Student: The target is a sulfotransferase family protein from Phaeobacter.

Target sequence: MRLSSLTRKVRIARRRCFSQPVLNYQVLGERCSGTNFLDQLIQQNFAAARPRYDMWKHAFPNLIALPADVLYVVVFRDPFQWLESMYGKPWHSVPELRDLSFSAFIRAEWRSEIDVPAWFDLPKTSPCKGQPLNQDLHPITGAPFANLLALRQAKAEALLSLPQRGARVLYTTHAAISQNPEEIIARVAAESPVPRNTRLEVPQGHYGWSWSNRDVKPKTPGRLITPDDRAWITAQLDPELEAAMGLPLGSEPVV

Starting minibinder: SEVNEEKKLIMKLIKEAVKKFKKNGADDDDIVSKVKQIIRELIKYAEENGFTEIVSFLRSLLAF

Folding the sequences together gives this model.
């Protein structure tokens, strides 16, 4: 195939992209909440989707001004399942947290660090290694959070405030995107300047960094949470906040 | 779709490379660095060929 033929094909494709609207979006949510799955779900169902990275997806939403052309799609997860997942893969945690029992882990002060400099595009020998990860500190005081649930609550409150800042936001849950992915795709399509693909595609496999060489604890879902832990977790939760996240507390926990 | 099948192939190749790096004794930092370099090289190739959907996918992987 001659170069001039490839150049014409590329130019046609580039003209179509430049002359057509795109769906600018960013998925936001905490670690272990399904952000990678949701991002891939959107990308596989909108040919003209363009993910944005205006802020770290797991951070407090820290932009002073939010771009008007971005649709934010926020995913929350059931707090019990989220804690089990965080225990199994405690992203960026300090070493002192990694050897705790589940009961001790959920109650411990959350501390995180620049644990693997390459995650942050830093040299292996960077002097930043071991320094606190500022994105897990209280955005006003700079203090660490008393536990993972306090961190989760603060980030959820910040994410739920986005419409008050004029942001275009959709909220969903890990359970909803797993059990009924069509629902969130239909809602994204209603906000999109471009059409969705005609057939729903659901991501197959894992698109996050869980395949890295970090320690991953054995999965024992449901067995980690004792009755005492469940009572303690429930006492930490704010029922109104959980309901606002789409996770209302009831007589039976959401699985 | 054909693009979604290419994304699956890319992930399979990355995961296979990681297995080889682990077998050769690479630590977490080396593995992450090598994988990011592979992704950046794939981005350059995809940009040069106008594969805008593949570029978007690969950039999302770098954003961890």

All structures and outcomes here are predictions, with no measured affinities behind them. What does p.Asp27Leu do to the binder?

Tutor: The mutant ranks far worse than the starting design, which remains our reference, the best design so far. Binder Asp27 sits in a loop and forms a salt bridge with target Lys124. Leucine has no charge to offer that lysine, which may explain the loss, but the mutant cannot be placed reliably on the target.

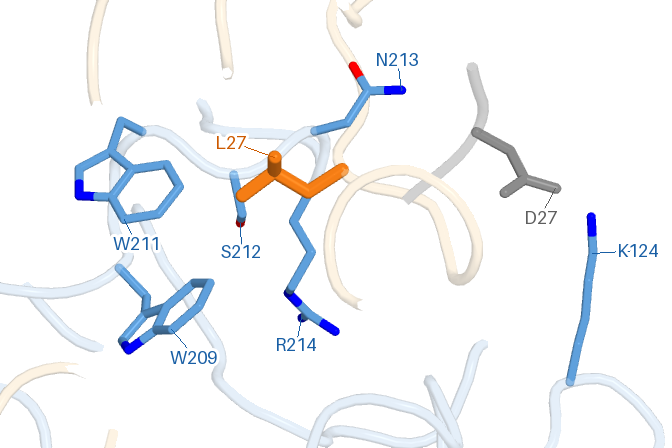
The binder's p.Asp27Leu edit laid onto the earlier pose, with the old side chain gray, the new one orange, and target residues including Lys124 and Arg214 blue. Only one of the repeated predictions is pictured each time, with dashes for its possible hydrogen bonds; the text goes by what most predictions agree on, which may be fewer bonds.

Student: What about p.Ser56Asp, p.Ala63Asn and p.Phe64Gln together?

Tutor: Predicted affinity increases, and this mutant becomes the reference. In binder helix 3, Asp56 keeps serine's contact with target Pro51 and also reaches target Arg50, a suitable neighbor for an acid. Asn63 rests against target Tyr53, as alanine did. At the binder's tip, Phe64 lay against target His92, Trp119 and Trp209. Gln64 keeps only Trp209 of these, but hydrogen-bonds to target Asn36 and the backbone of target Tyr207. The edits arrive together, so none can take the credit alone.

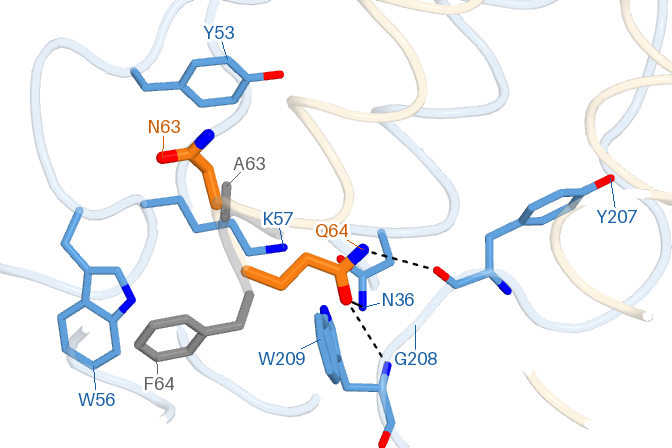
The binder's p.Phe64Gln and p.Ala63Asn edits, with target Asn36, Tyr53, Tyr207 and Trp209.

Student: How does p.Lys22Leu fare?

Tutor: It ranks about the same and is not kept. Lys22, in binder helix 1, only grazes target Trp211, and leucine similarly brushes target Ser212. Elsewhere, binder Lys7 and Arg59 gain hydrogen bonds while binder Ser60 loses its bond to target Gln43, so small shifts may cancel.

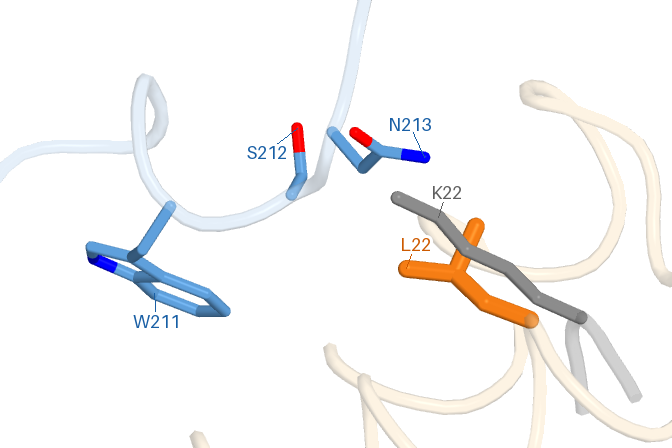
The binder's p.Lys22Leu edit, with target Trp211, Ser212 and Asn213.

Student: And p.Gly50Ser?

Tutor: Predicted affinity is essentially unchanged, so the reference stands. This binder loop glycine lies just within reach of target Arg15 and Arg16, and serine finds no lasting partner. The salt bridge from binder Asp28 to target Arg214 and the hydrogen bond from binder Ser60 to target Gln40 disappear without evident cost.

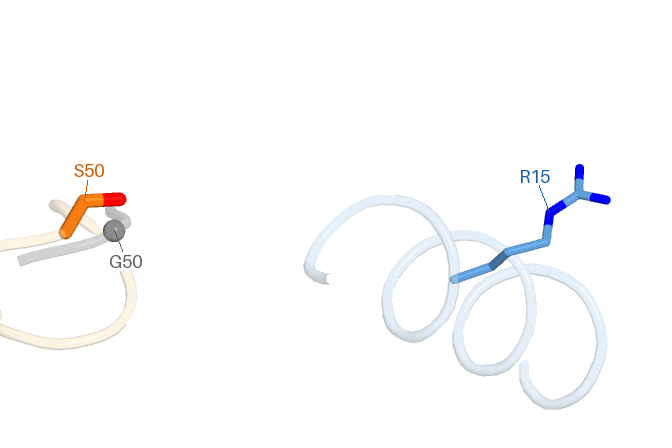
The binder's p.Gly50Ser edit, with target Arg15.

Student: What happens with p.Glu53Phe?

Tutor: It comes out level in the prediction, and Glu53 stays. From binder helix 3, glutamate skims target Gln43 and Ala47, whereas phenylalanine settles against target Gln43 and Gln44. Binder Asn4 meanwhile loses its hydrogen bond to target Glu201, perhaps offsetting the added packing.

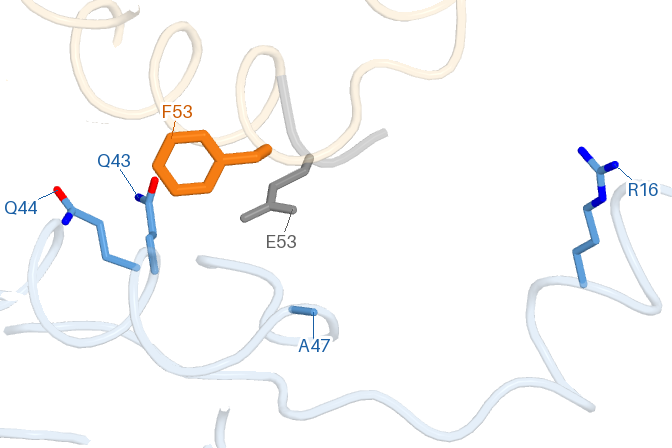
The binder's p.Glu53Phe edit, with target Gln43, Gln44 and Ala47.

Student: What comes of combining p.Met11Ile, p.Ile39His and p.Arg59Phe?

Tutor: That mutant is a far poorer predicted binder and is dropped. In the reference, these residues, one from each helix, lean on target aromatics: Met11 on Tyr207 and Trp211, Ile39 on Trp209, and Arg59 on Tyr53. Branched isoleucine, polar histidine or rigid phenylalanine might each fit less well, but the mutant has no dependable modelled position, and their effects cannot be separated.

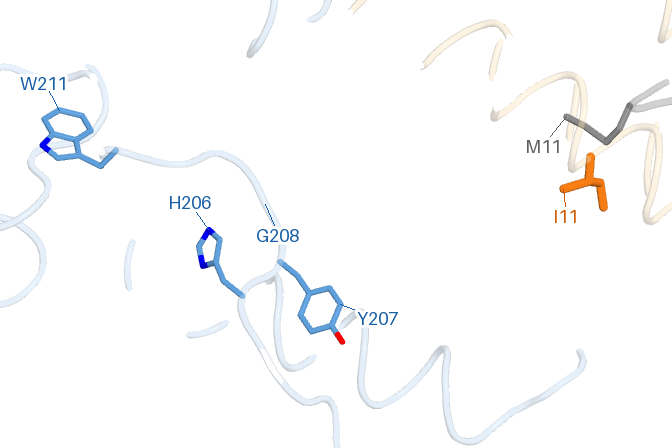
The binder's p.Met11Ile edit, with target His206, Tyr207 and Trp211.

Student: How about p.Lys36Phe?

Tutor: Predicted affinity decreases sharply, so lysine stays. From binder helix 2, Lys36 hydrogen-bonds to the backbones of target Ala118 and Trp119, forms a salt bridge with target Asp121 and lies along target Trp209. Phenylalanine contacts both tryptophans but can make none of those polar interactions. They appear to matter more than aromatic packing, and new contacts elsewhere do not compensate.

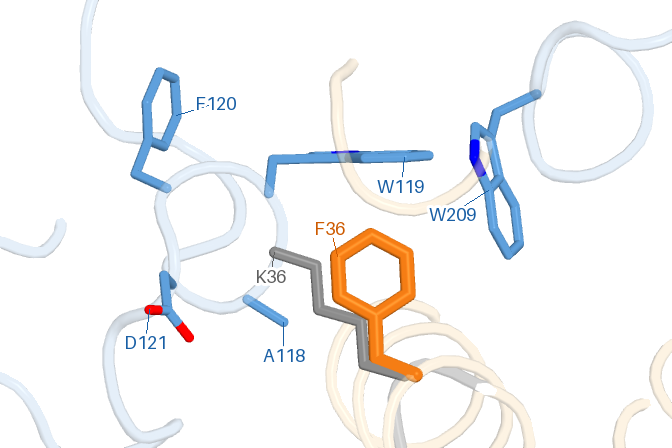
The binder's p.Lys36Phe edit, with target Ala118, Trp119, Asp121 and Trp209.

Student: Where do p.Glu6Val, p.Phe57Ile and p.Gln64Glu together land?

Tutor: Far behind in the prediction, and none is carried forward. In the reference, Glu6 in helix 1 touches target Val10, Ile12 and Ala13, Phe57 in helix 3 meets target Gln40 and Tyr207, and Gln64 bonds to target Asn36 and Tyr207. The edits remove a charge, a ring and an amide donor, respectively, and put an acid at the tip. Any could contribute, since the mutant's placement is too uncertain to read contacts from.

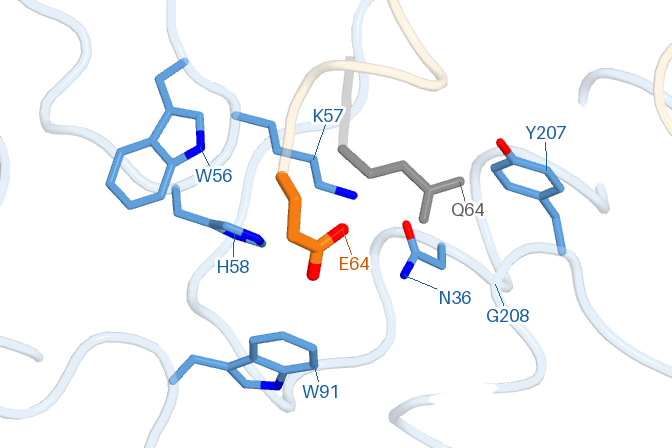
The binder's p.Gln64Glu edit, with target Asn36, Lys57 and Tyr207.

Student: And p.Phe57Tyr alone?

Tutor: This mutant ranks better and becomes the reference. Binder Tyr57 gives up phenylalanine's packing against target Gln40 and Tyr207, while its backbone hydrogen-bonds to target Gln43. Binder Lys7 gains a bond to that glutamine's backbone, and binder Asp56 reaches target Ala49. However, binder Ile39 leaves target Trp209, and binder Ser60 trades its bonds to target Gln43 and Tyr53 for simple contact with Gln43. The new hydroxyl shows no partner, so the contacts do not clearly explain the gain.

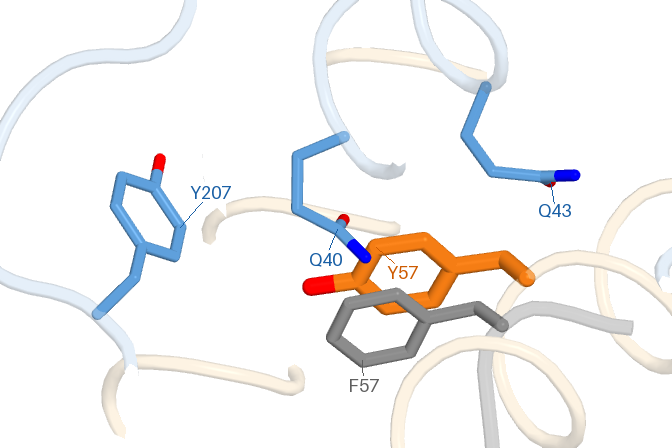
The binder's p.Phe57Tyr edit, with target Gln40, Gln43 and Tyr207.

Student: What does p.Val35Tyr do?

Tutor: It makes a much poorer predicted binder, so valine is retained. Val35, in binder helix 2, sits against target Trp211. Tyrosine may be too bulky for that space, although no trustworthy model of the mutant complex is available to show it.

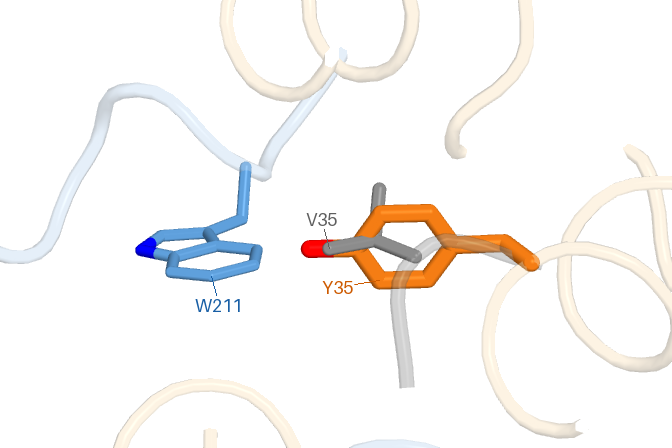
The binder's p.Val35Tyr edit laid onto the earlier pose, with target Trp211.

Student: What about p.Val32Tyr with p.Lys36Asn and p.Thr52Tyr?

Tutor: The combination ranks far worse and is set aside. In binder helix 2, Val32 contacts target Ala118 and Trp119, while Tyr32 meets target Trp119 and Trp209. Binder position 52 stays marginal, brushing target Arg15 instead of Arg50. Short, neutral Asn36 loses lysine's hydrogen bonds and salt bridge, and binder Ser1 and Asn4 lose their bonds to target Glu201. This fits the earlier result at Lys36, though it does not isolate that edit.

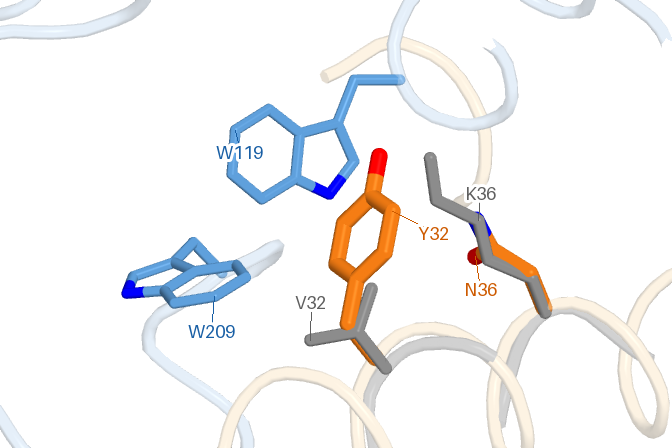
The binder's p.Val32Tyr and p.Lys36Asn edits, with the old binder laid onto the new pose beside target Trp119 and Trp209.

Student: How do p.Ser1Lys, p.Ile14Trp and p.Asp28Trp do together?

Tutor: Predicted affinity decreases greatly, leaving the reference as it is. There, the backbone of binder Ser1 bonds to target Glu201, Ile14 in helix 1 touches target Trp211, and Asp28 in helix 2 touches target Val116. The large tryptophans could crowd the interface, but the mutant finds no convincing position, so the cause stays open.

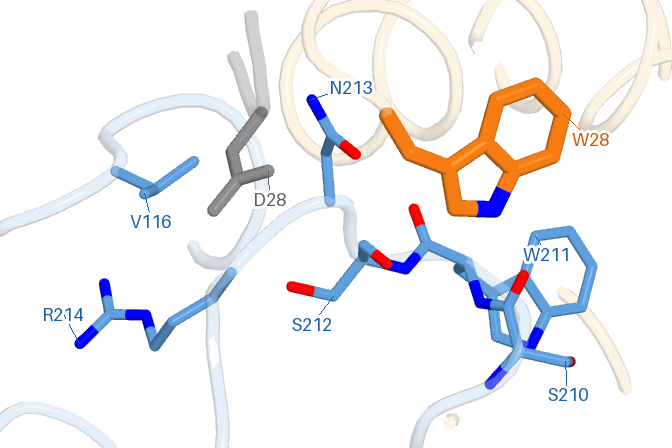
The binder's p.Asp28Trp edit laid onto the earlier pose, with target Val116, Asn213 and Arg214.

Student: And p.Ser60Val?

Tutor: It comes out ahead in the prediction and is the new reference. Ser60, in binder helix 3, hydrogen-bonds to target Gln40 and contacts target Gln43 and Pro51. Valine loses that bond but keeps the packing, extends it to target Asp39, and bonds through its backbone to target Tyr53. Binder Tyr57 now rests against target Gln40 and hydrogen-bonds to it. Valine plausibly fills the space better while tyrosine takes over the polar role.

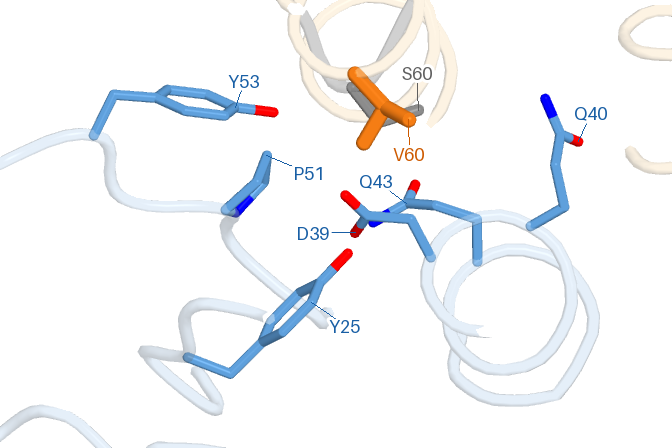
The binder's p.Ser60Val edit, with target Asp39, Gln40, Gln43, Pro51 and Tyr53.

Student: What is the effect of p.Asp30Val?

Tutor: The mutant ranks far worse and is not kept. Asp30, in binder helix 2, forms a salt bridge with target Lys124, whereas valine makes no persistent contact. Losing the charge pair is the likely cost, even though binder Lys36 gains contact with target Trp209 and binder Phe51 with target Arg14.

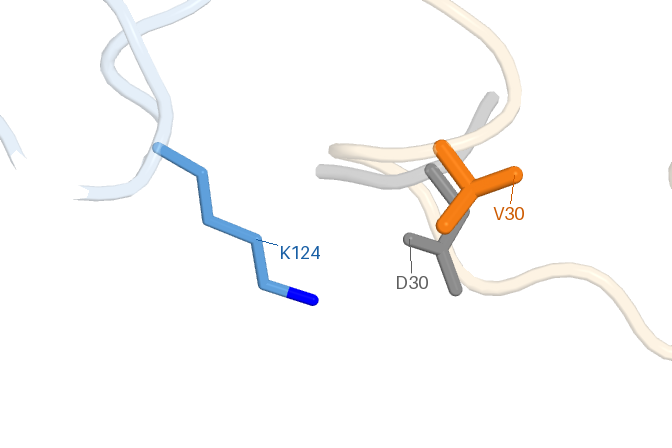
The binder's p.Asp30Val edit, with target Lys124.

Student: How does p.Asn4Ala compare?

Tutor: It is a poorer predicted binder, so asparagine stays. Asn4, in binder helix 1, nestles against target Gln44 and Glu201, hydrogen-bonding to the former's backbone and to the latter. Alanine holds neither, and binder Ser1 also lets go of Glu201. The amide seems to secure this end of the helix, and gains at binder Asp56 and Asn63 do not make up for it.

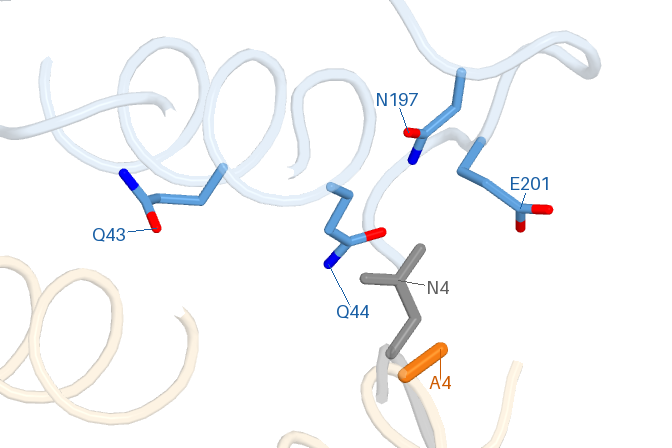
The binder's p.Asn4Ala edit, with target Gln44 and Glu201.

Student: Which design is best overall?

Tutor: The one carrying p.Ser56Asp, p.Phe57Tyr, p.Ser60Val, p.Ala63Asn and p.Phe64Gln. It ranks far better than the start, and its interface is modelled with confidence.

Final sequence: SEVNEEKKLIMKLIKEAVKKFKKNGADDDDIVSKVKQIIRELIKYAEENGFTEIVDYLRVLLNQ

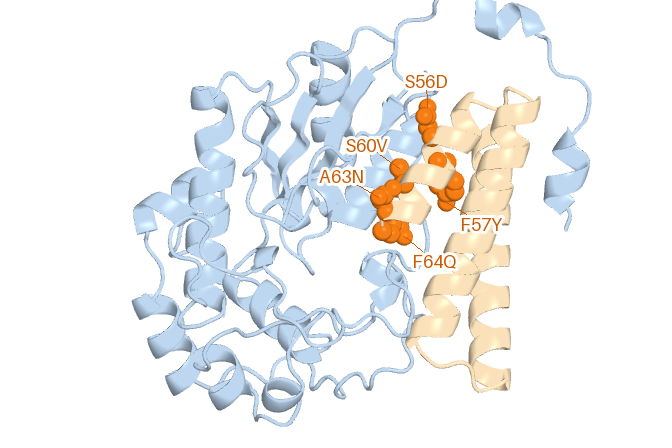
The whole final complex, with the target pale blue, the binder pale orange and side chains that differ from the start as orange spheres.

Student: What does this target want from a binder?

Tutor: The predictions favor keeping the binder's polar anchors: acids at 27 and 30 for target Lys124, lysine at 36 for target Asp121 and the nearby backbone, and asparagine at 4 for target Gln44 and Glu201.

The predicted gains lie in binder helix 3 and its tip. Tyrosine at 57 and valine at 60 suit the surface around target Gln40 and Gln43. Binder Asp56, Asn63 and Gln64 are favored as a group, with Asp56 forming a salt bridge to target Arg50 in the final model.

Edits tried at binder positions 22, 50 and 53 make little difference. The predictions argue against replacing the polar anchors with nonpolar side chains, and against a bulky ring in place of the compact binder Val35 near target Trp211.